# Side chain by side chain: a minibinder against DecR

The target was DecR, a DNA-binding transcriptional activator from Paracoccaceae, and the sequence used may represent just one domain. Its binding site consisted of a long, extended stretch of strands and loops near the C-terminus, together with a neighbouring helical surface.

Target sequence: MLDDLDRRILRFLQSDPTAPLSELAERCQSQPATVARRLDRLKGYGVLRGLHAVIDWAVLGYGVEVSLRFTLDKTNSKAFDEFLAAARRIKQVIAIQTFSGRVDVRLSVIAKDMPDYQKLYRSEILNLPHIAELEALMHVATLKTAEALPL

Starting binder, 90 residues: SSIYDLFKDEDGKFTLDSVQAQLDKINQEMADKVNGELPPRFRGGFETIVEPVPPVEDEEAYDREMEADIRETLDRLAEYAQLYLDEAKQ

Co-folded model of the target and the binder:
Amino acid sequence: MLDDLDRRILRFLQSDPTAPLSELAERCQSQPATVARRLDRLKGYGVLRGLHAVIDWAVLGYGVEVSLRFTLDKTNSKAFDEFLAAARRIKQVIAIQTFSGRVDVRLSVIAKDMPDYQKLYRSEILNLPHIAELEALMHVATLKTAEALPL
Amino acid sequence: SSIYDLFKDEDGKFTLDSVQAQLDKINQEMADKVNGELPPRFRGGFETIVEPVPPVEDEEAYDREMEADIRETLDRLAEYAQLYLDEAKQ
């Protein structure tokens, strides 16, 4: 069970994951040693599973991002495993998600520009095994809305 | 009345649900227009993601930033729609 301090720690960490421990403790109206122990406990219980970088791929020269949504031909019982294994070998695939609905798998892919994406699409994406349907959604933007967090 | 009112909920606020729903509608309308210029066997479209962040102190600055982001998003959508048409015709 998370108490109020645990929830304040997670809320502030979500907003500023790089905040020094002393700043986090001050914002939580607590002591650094207390906050450090709470973070260790949250990690130990699996509540805080880690921190990861969110990369602005455009700064690295990848100006195109596409969401590829697949429905697989599942007459072969290994269809998911074979598709996922092949998709992981594609360097420009930066995320893979699986679903139990109409869409079976979503790949997030990056490319430098539209010609680079078209080459990736024709030479690697269309060669993925067991494709029944494929829908490509160009990622236009990500917008941030101010909401009360569920913490 | 402004175009940004279309992105607000009944209380006049930019929320995750109200902004996401209107962007989904606009993205679908653009996809329909693009696909109408190409053979109907083409599948494609556009996606804009709306993510929540903690509440802000300055709601007026938030609204102005949201309006600017929406305008930039709509401009980018139009640009990407044209690029999609150019590549799909190859």

All structures and binding outcomes here were computed, not measured.

In the starting model, the binder's first two strands paired with the target's backbone between Ala136 and Glu147, while its second and third helices added side-chain contacts. Each candidate carried one mutation of the best design so far and was compared with that design.

## 1. Tyr62Phe

Tyr62, in the binder's third helix, rested against target Thr145 and Ala146 and hydrogen-bonded to the Ala146 backbone. With phenylalanine in its place, the modelled interaction got stronger, and the mutation was carried forward.

The ring kept both neighbours but lost the hydrogen bond. Elsewhere, binder Arg41 paired with the backbone of target Leu134, and binder Phe42 met target Leu126 and Leu134, although some other contacts lapsed. The tyrosine hydroxyl may have constrained how the binder settled.

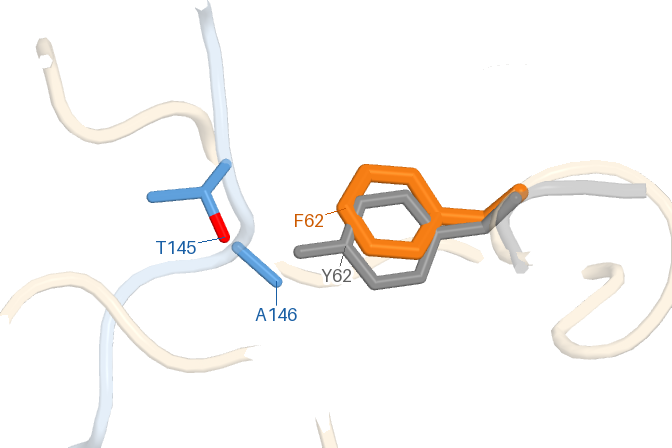
Tyr62Phe beside target Thr145 and Ala146, with the old side chain gray, the new one orange and target residues blue. The close-ups each come from a single predicted structure, whose polar contacts are dashed; the discussion ignores those that don't recur across predictions.

## 2. Gly44Val

Gly44, in the binder's first strand, only grazed target Ala136. The candidate with valine there was predicted to bind far worse and was set aside.

No reliable binding arrangement emerged, so there were no contacts to explain the loss. Valine is bulkier and less flexible than glycine, and this particular version of the binder may have been unable to accommodate it.

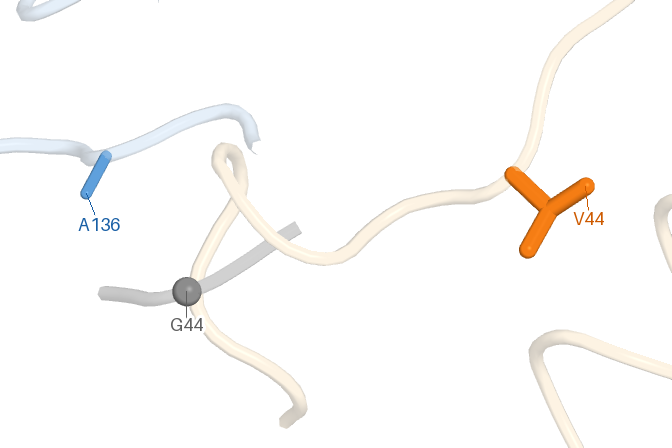
Gly44Val near target Ala136.

## 3. Met66Val

Valine replaced Met66, a third-helix residue of the binder that leaned on target Thr145. The change was predicted to destabilize the complex, so methionine stayed.

Val66 merely brushed target Lys144, and farther along the helix, binder Glu87 lost a salt bridge to target Arg122. Valine is short and branches next to the backbone, so it probably offered less reach and suited the helix less well.

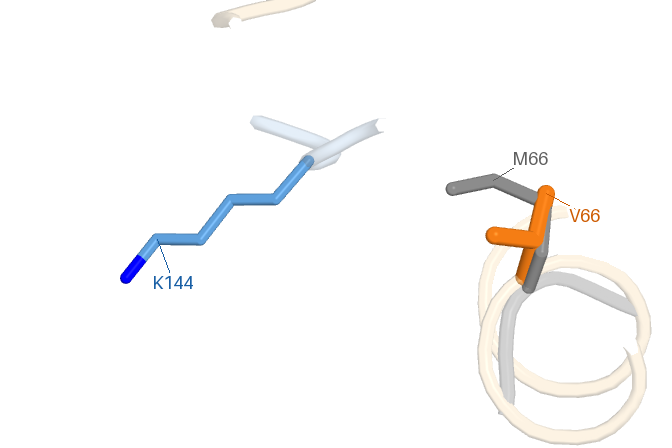
Met66Val shown with target Lys144.

## 4. Thr48Ala

Thr48 linked the binder's first two strands and sat against target Ala141. When it was trimmed to alanine, the modelled interaction became much weaker, and the candidate was dropped.

The binder could no longer be placed on the target with confidence. Alanine lacks threonine's hydroxyl and branching methyl group, either of which might have helped shape this junction.

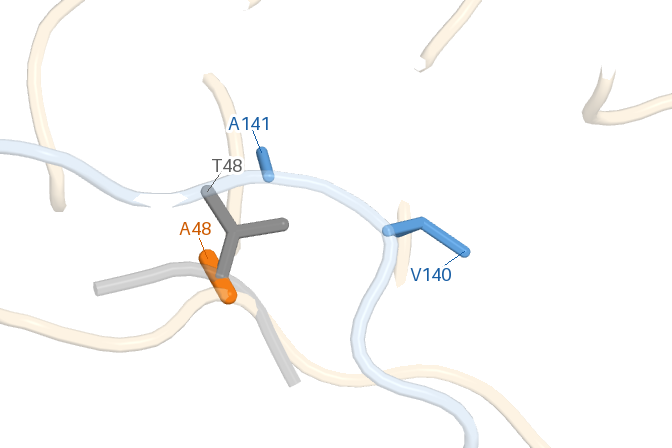
Thr48Ala next to target Val140 and Ala141.

## 5. Glu51Asn

In the binder's second strand, Glu51 touched target Thr142, formed a salt bridge with Lys144 and made backbone hydrogen bonds with Leu143 and Thr145. Asparagine left predicted binding essentially unchanged and was not adopted.

Asn51 kept the backbone bonds while giving up the side-chain contacts. This suggested that strand pairing mattered more here than the charge pair, as is common where water competes for exposed charges.

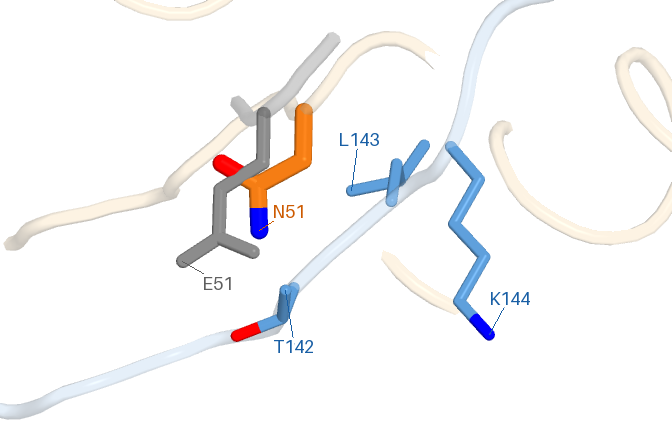
Glu51Asn alongside target Thr142, Leu143 and Lys144.

## 6. Met66Ile

This candidate put isoleucine in place of binder Met66, the helix residue lying against target Thr145. It was predicted to bind worse, and methionine was retained.

Ile66 still reached Thr145, although binder Tyr80 lost touch with target Met114, as it had with valine. Reach alone therefore seemed an incomplete explanation. Both replacements branch beside the backbone, which may have disturbed the seating of the helix.

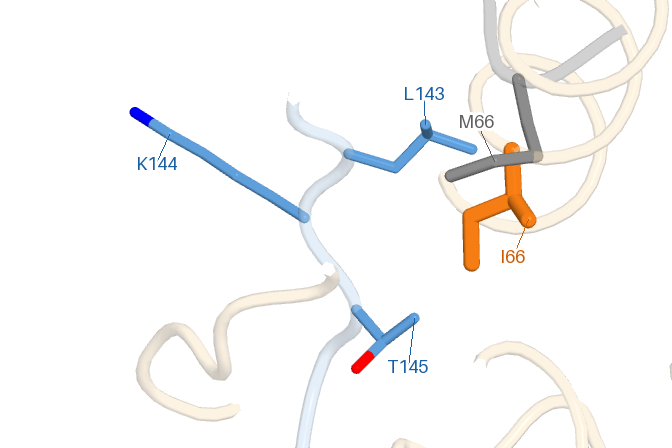
Met66Ile with target Leu143, Lys144 and Thr145.

## 7. Pro52Tyr

Pro52, in the binder's second strand, contacted target Glu147. Swapping it for tyrosine weakened the modelled interaction, so proline remained.

The larger ring spread across target Ala146, Glu147, Ala148 and Leu149. However, binder Val53 lost its backbone hydrogen bond to target Glu147, and binder Glu51 lost its salt bridge. The extra surface contact apparently failed to make up for disrupted strand pairing.

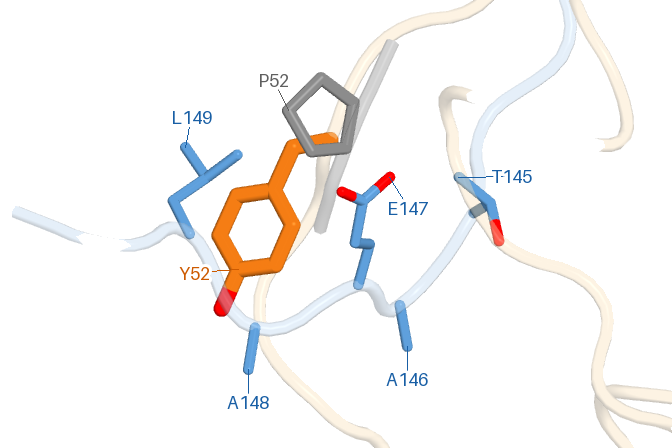
Pro52Tyr beside the target stretch from Thr145 to Leu149.

## 8. Thr48Val

Binder Thr48, the linking residue against target Ala141, was changed to the similarly shaped valine. The mutation was predicted to destabilize the complex severely and was discarded.

As with alanine, the prediction yielded no dependable bound structure. Valine essentially exchanges threonine's hydroxyl for a methyl, so both results pointed to the hydroxyl. It may have supported the binder's local shape, though the target contacts did not reveal its role.

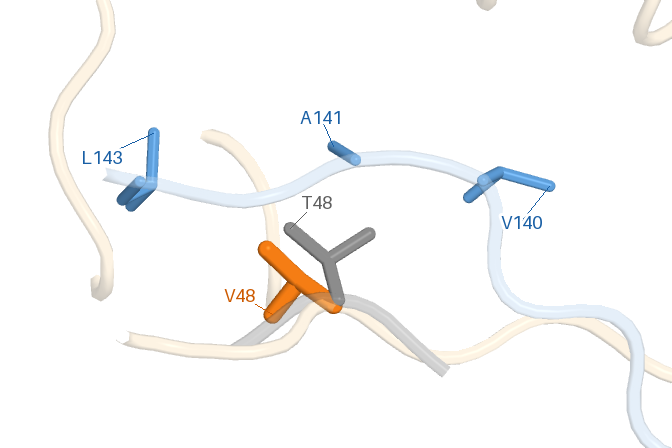
Thr48Val with target Val140, Ala141 and Leu143.

## 9. Leu83Phe

Leu83, toward the end of the binder's third helix, touched target Met114. With phenylalanine there, the candidate was predicted to bind far better and became the best design so far.

Phe83 kept that contact and also reached Tyr117, Gln118 and Tyr121 on the target's helical surface. Its broad, flat ring probably filled space that leucine had left open, with the tyrosines providing suitable aromatic partners.

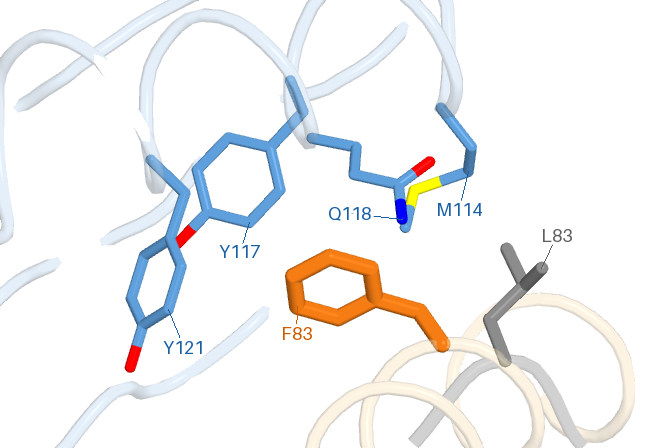
Leu83Phe among target Met114, Tyr117, Gln118 and Tyr121.

## 10. Glu47Ile

Glu47, in the binder's first strand, lay against target Leu137 and paired with the backbone of Met138 and Val140. Isoleucine made the modelled interaction far weaker and was not kept.

Ile47 touched target Val140 and Leu143 instead, and its backbone pairing was gone. Binder Arg41 also lost hydrogen bonds to target Ile131, Ala132 and Leu134. Although isoleucine generally suits strands, here it seemed to pull this one out of alignment.

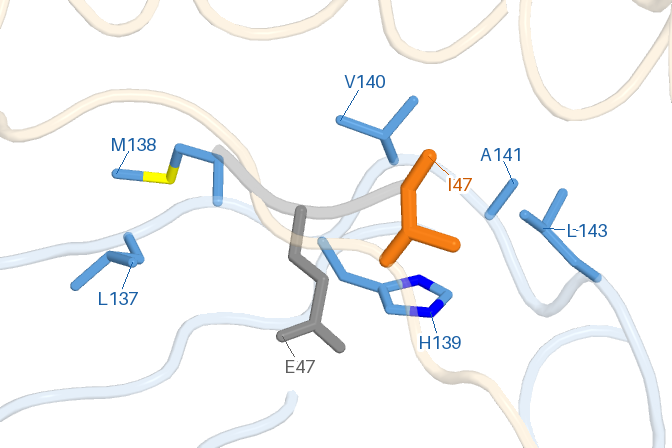
Glu47Ile with target Leu137 through Ala141, plus Leu143.

## 11. Phe46Tyr

Binder Phe46, also in the first strand, rested on target Val140. Adding a hydroxyl to make tyrosine was predicted to destabilize the complex, and phenylalanine stayed.

Tyr46 touched the same residue and nothing else shifted, so the contacts did not explain the result. One possibility was a cost for placing a polar group in nonpolar surroundings.

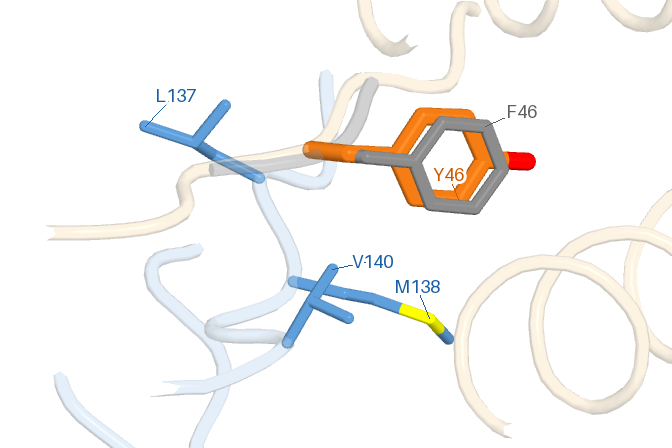
Phe46Tyr near target Leu137, Met138 and Val140.

## 12. Pro55Asp

Aspartate replaced Pro55, a binder loop residue in contact with target Leu149. The candidate was predicted to bind about as well as before, leaving the best design so far in place.

Asp55 had no lasting contact with the target. The proline's touch at the edge of the interface probably contributed little.

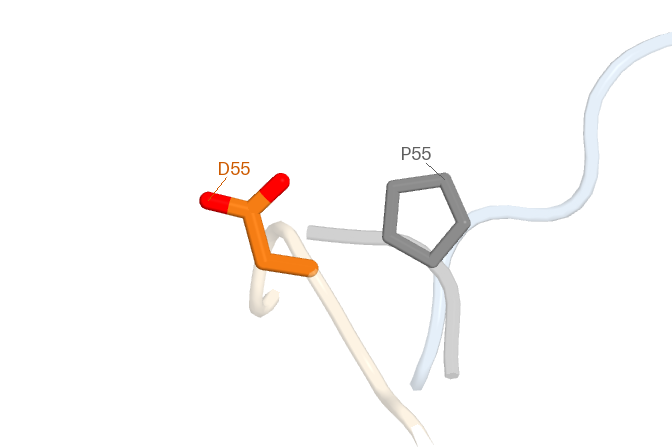
Pro55Asp, with the old binder overlaid on the new pose and no target residue near enough to draw.

## 13. Gly44Val

Binder Gly44, still only skimming target Ala136 from the first strand, was again changed to valine, now in a design containing Phe83. This time the mutation was predicted to stabilize the complex, and it was carried forward.

Val44 settled against Ala136, while binder Tyr84 gained a hydrogen bond to target Tyr117 and contact with Tyr121. Only Leu83Phe distinguished this candidate from candidate 2. Phe83 may have anchored the region firmly enough for valine's bulk to become useful.

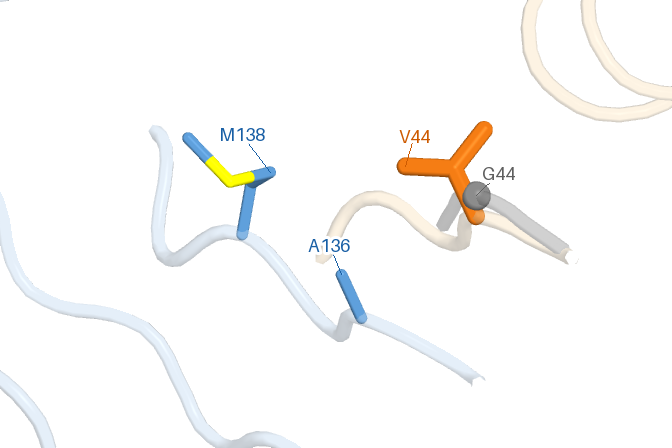
Gly44Val beside target Ala136 and Met138.

## 14. Leu16Lys

Leu16, in the binder's second helix, hydrogen-bonded through its backbone to target Glu147. On substitution with lysine, the modelled interaction held roughly steady, and leucine was retained.

Lys16 preserved that bond and added one to target Thr145. Because these bonds used the binder's backbone, the side chain's identity probably mattered little.

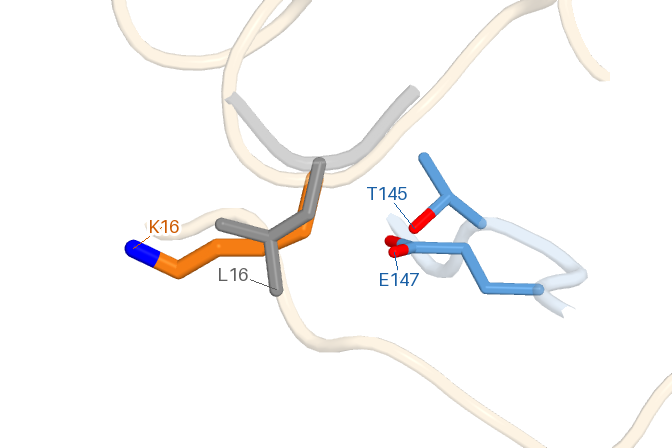
Leu16Lys with target Thr145 and Glu147.

## 15. Phe62Ser

Binder Phe62, lying against target Thr145 and Ala146 from the third helix, was reduced to serine. Predicted binding hardly moved, and the mutation was not taken up.

Ser62 made only glancing contact with Ala146, so the ring appeared dispensable in this design. The gain in candidate 1 may have owed more to removing tyrosine's far-reaching hydroxyl than to phenylalanine's packing.

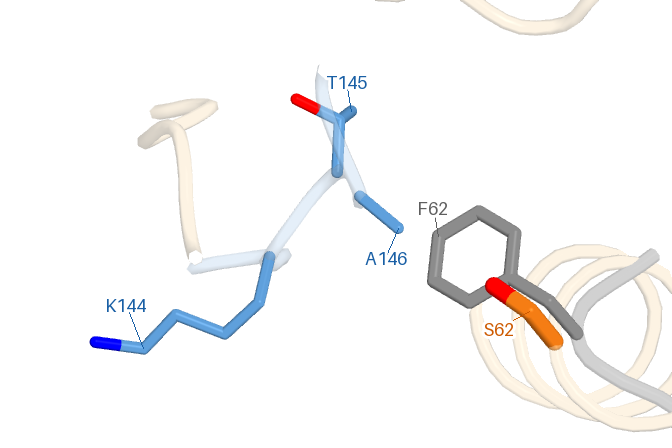
Phe62Ser near target Lys144, Thr145 and Ala146.

## The resulting design

The best design overall was candidate 13, combining Gly44Val, Tyr62Phe and Leu83Phe. It was predicted to bind far better than the start, with a confidently modelled interface.

Final sequence: SSIYDLFKDEDGKFTLDSVQAQLDKINQEMADKVNGELPPRFRVGFETIVEPVPPVEDEEAFDREMEADIRETLDRLAEYAQFYLDEAKQ

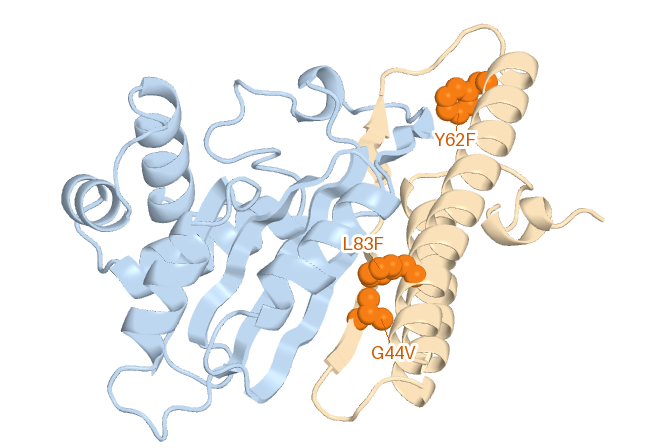
The whole final complex, with the target pale blue, the binder pale orange and side chains that differ from the start as orange spheres.

## What DecR wanted from a binder

The predictions favored extended backbone pairing, with binder Arg41, Arg43, Gly45, Glu47, Ile49, Glu51 and Val53 running along the target from Leu134 to Glu147. Within that run, they preferred phenylalanine at binder position 46, glutamate at 47, hydroxyl-bearing threonine at 48 and proline at 52.

On the binder's third helix, they favored flexible, unbranched methionine at 66 and an aromatic ring at 83, facing target Met114, Tyr117, Gln118 and Tyr121. Valine at binder position 44 helped only with that ring present. Binder positions 16, 51 and 55 tolerated the replacements tried, while 62 accepted serine as well as phenylalanine, which had outperformed tyrosine.

The changes to avoid, according to the models, were removing the hydroxyl at 48, adding one at 46, branching beside the backbone at 66, and trading backbone hydrogen bonds for extra side-chain contact.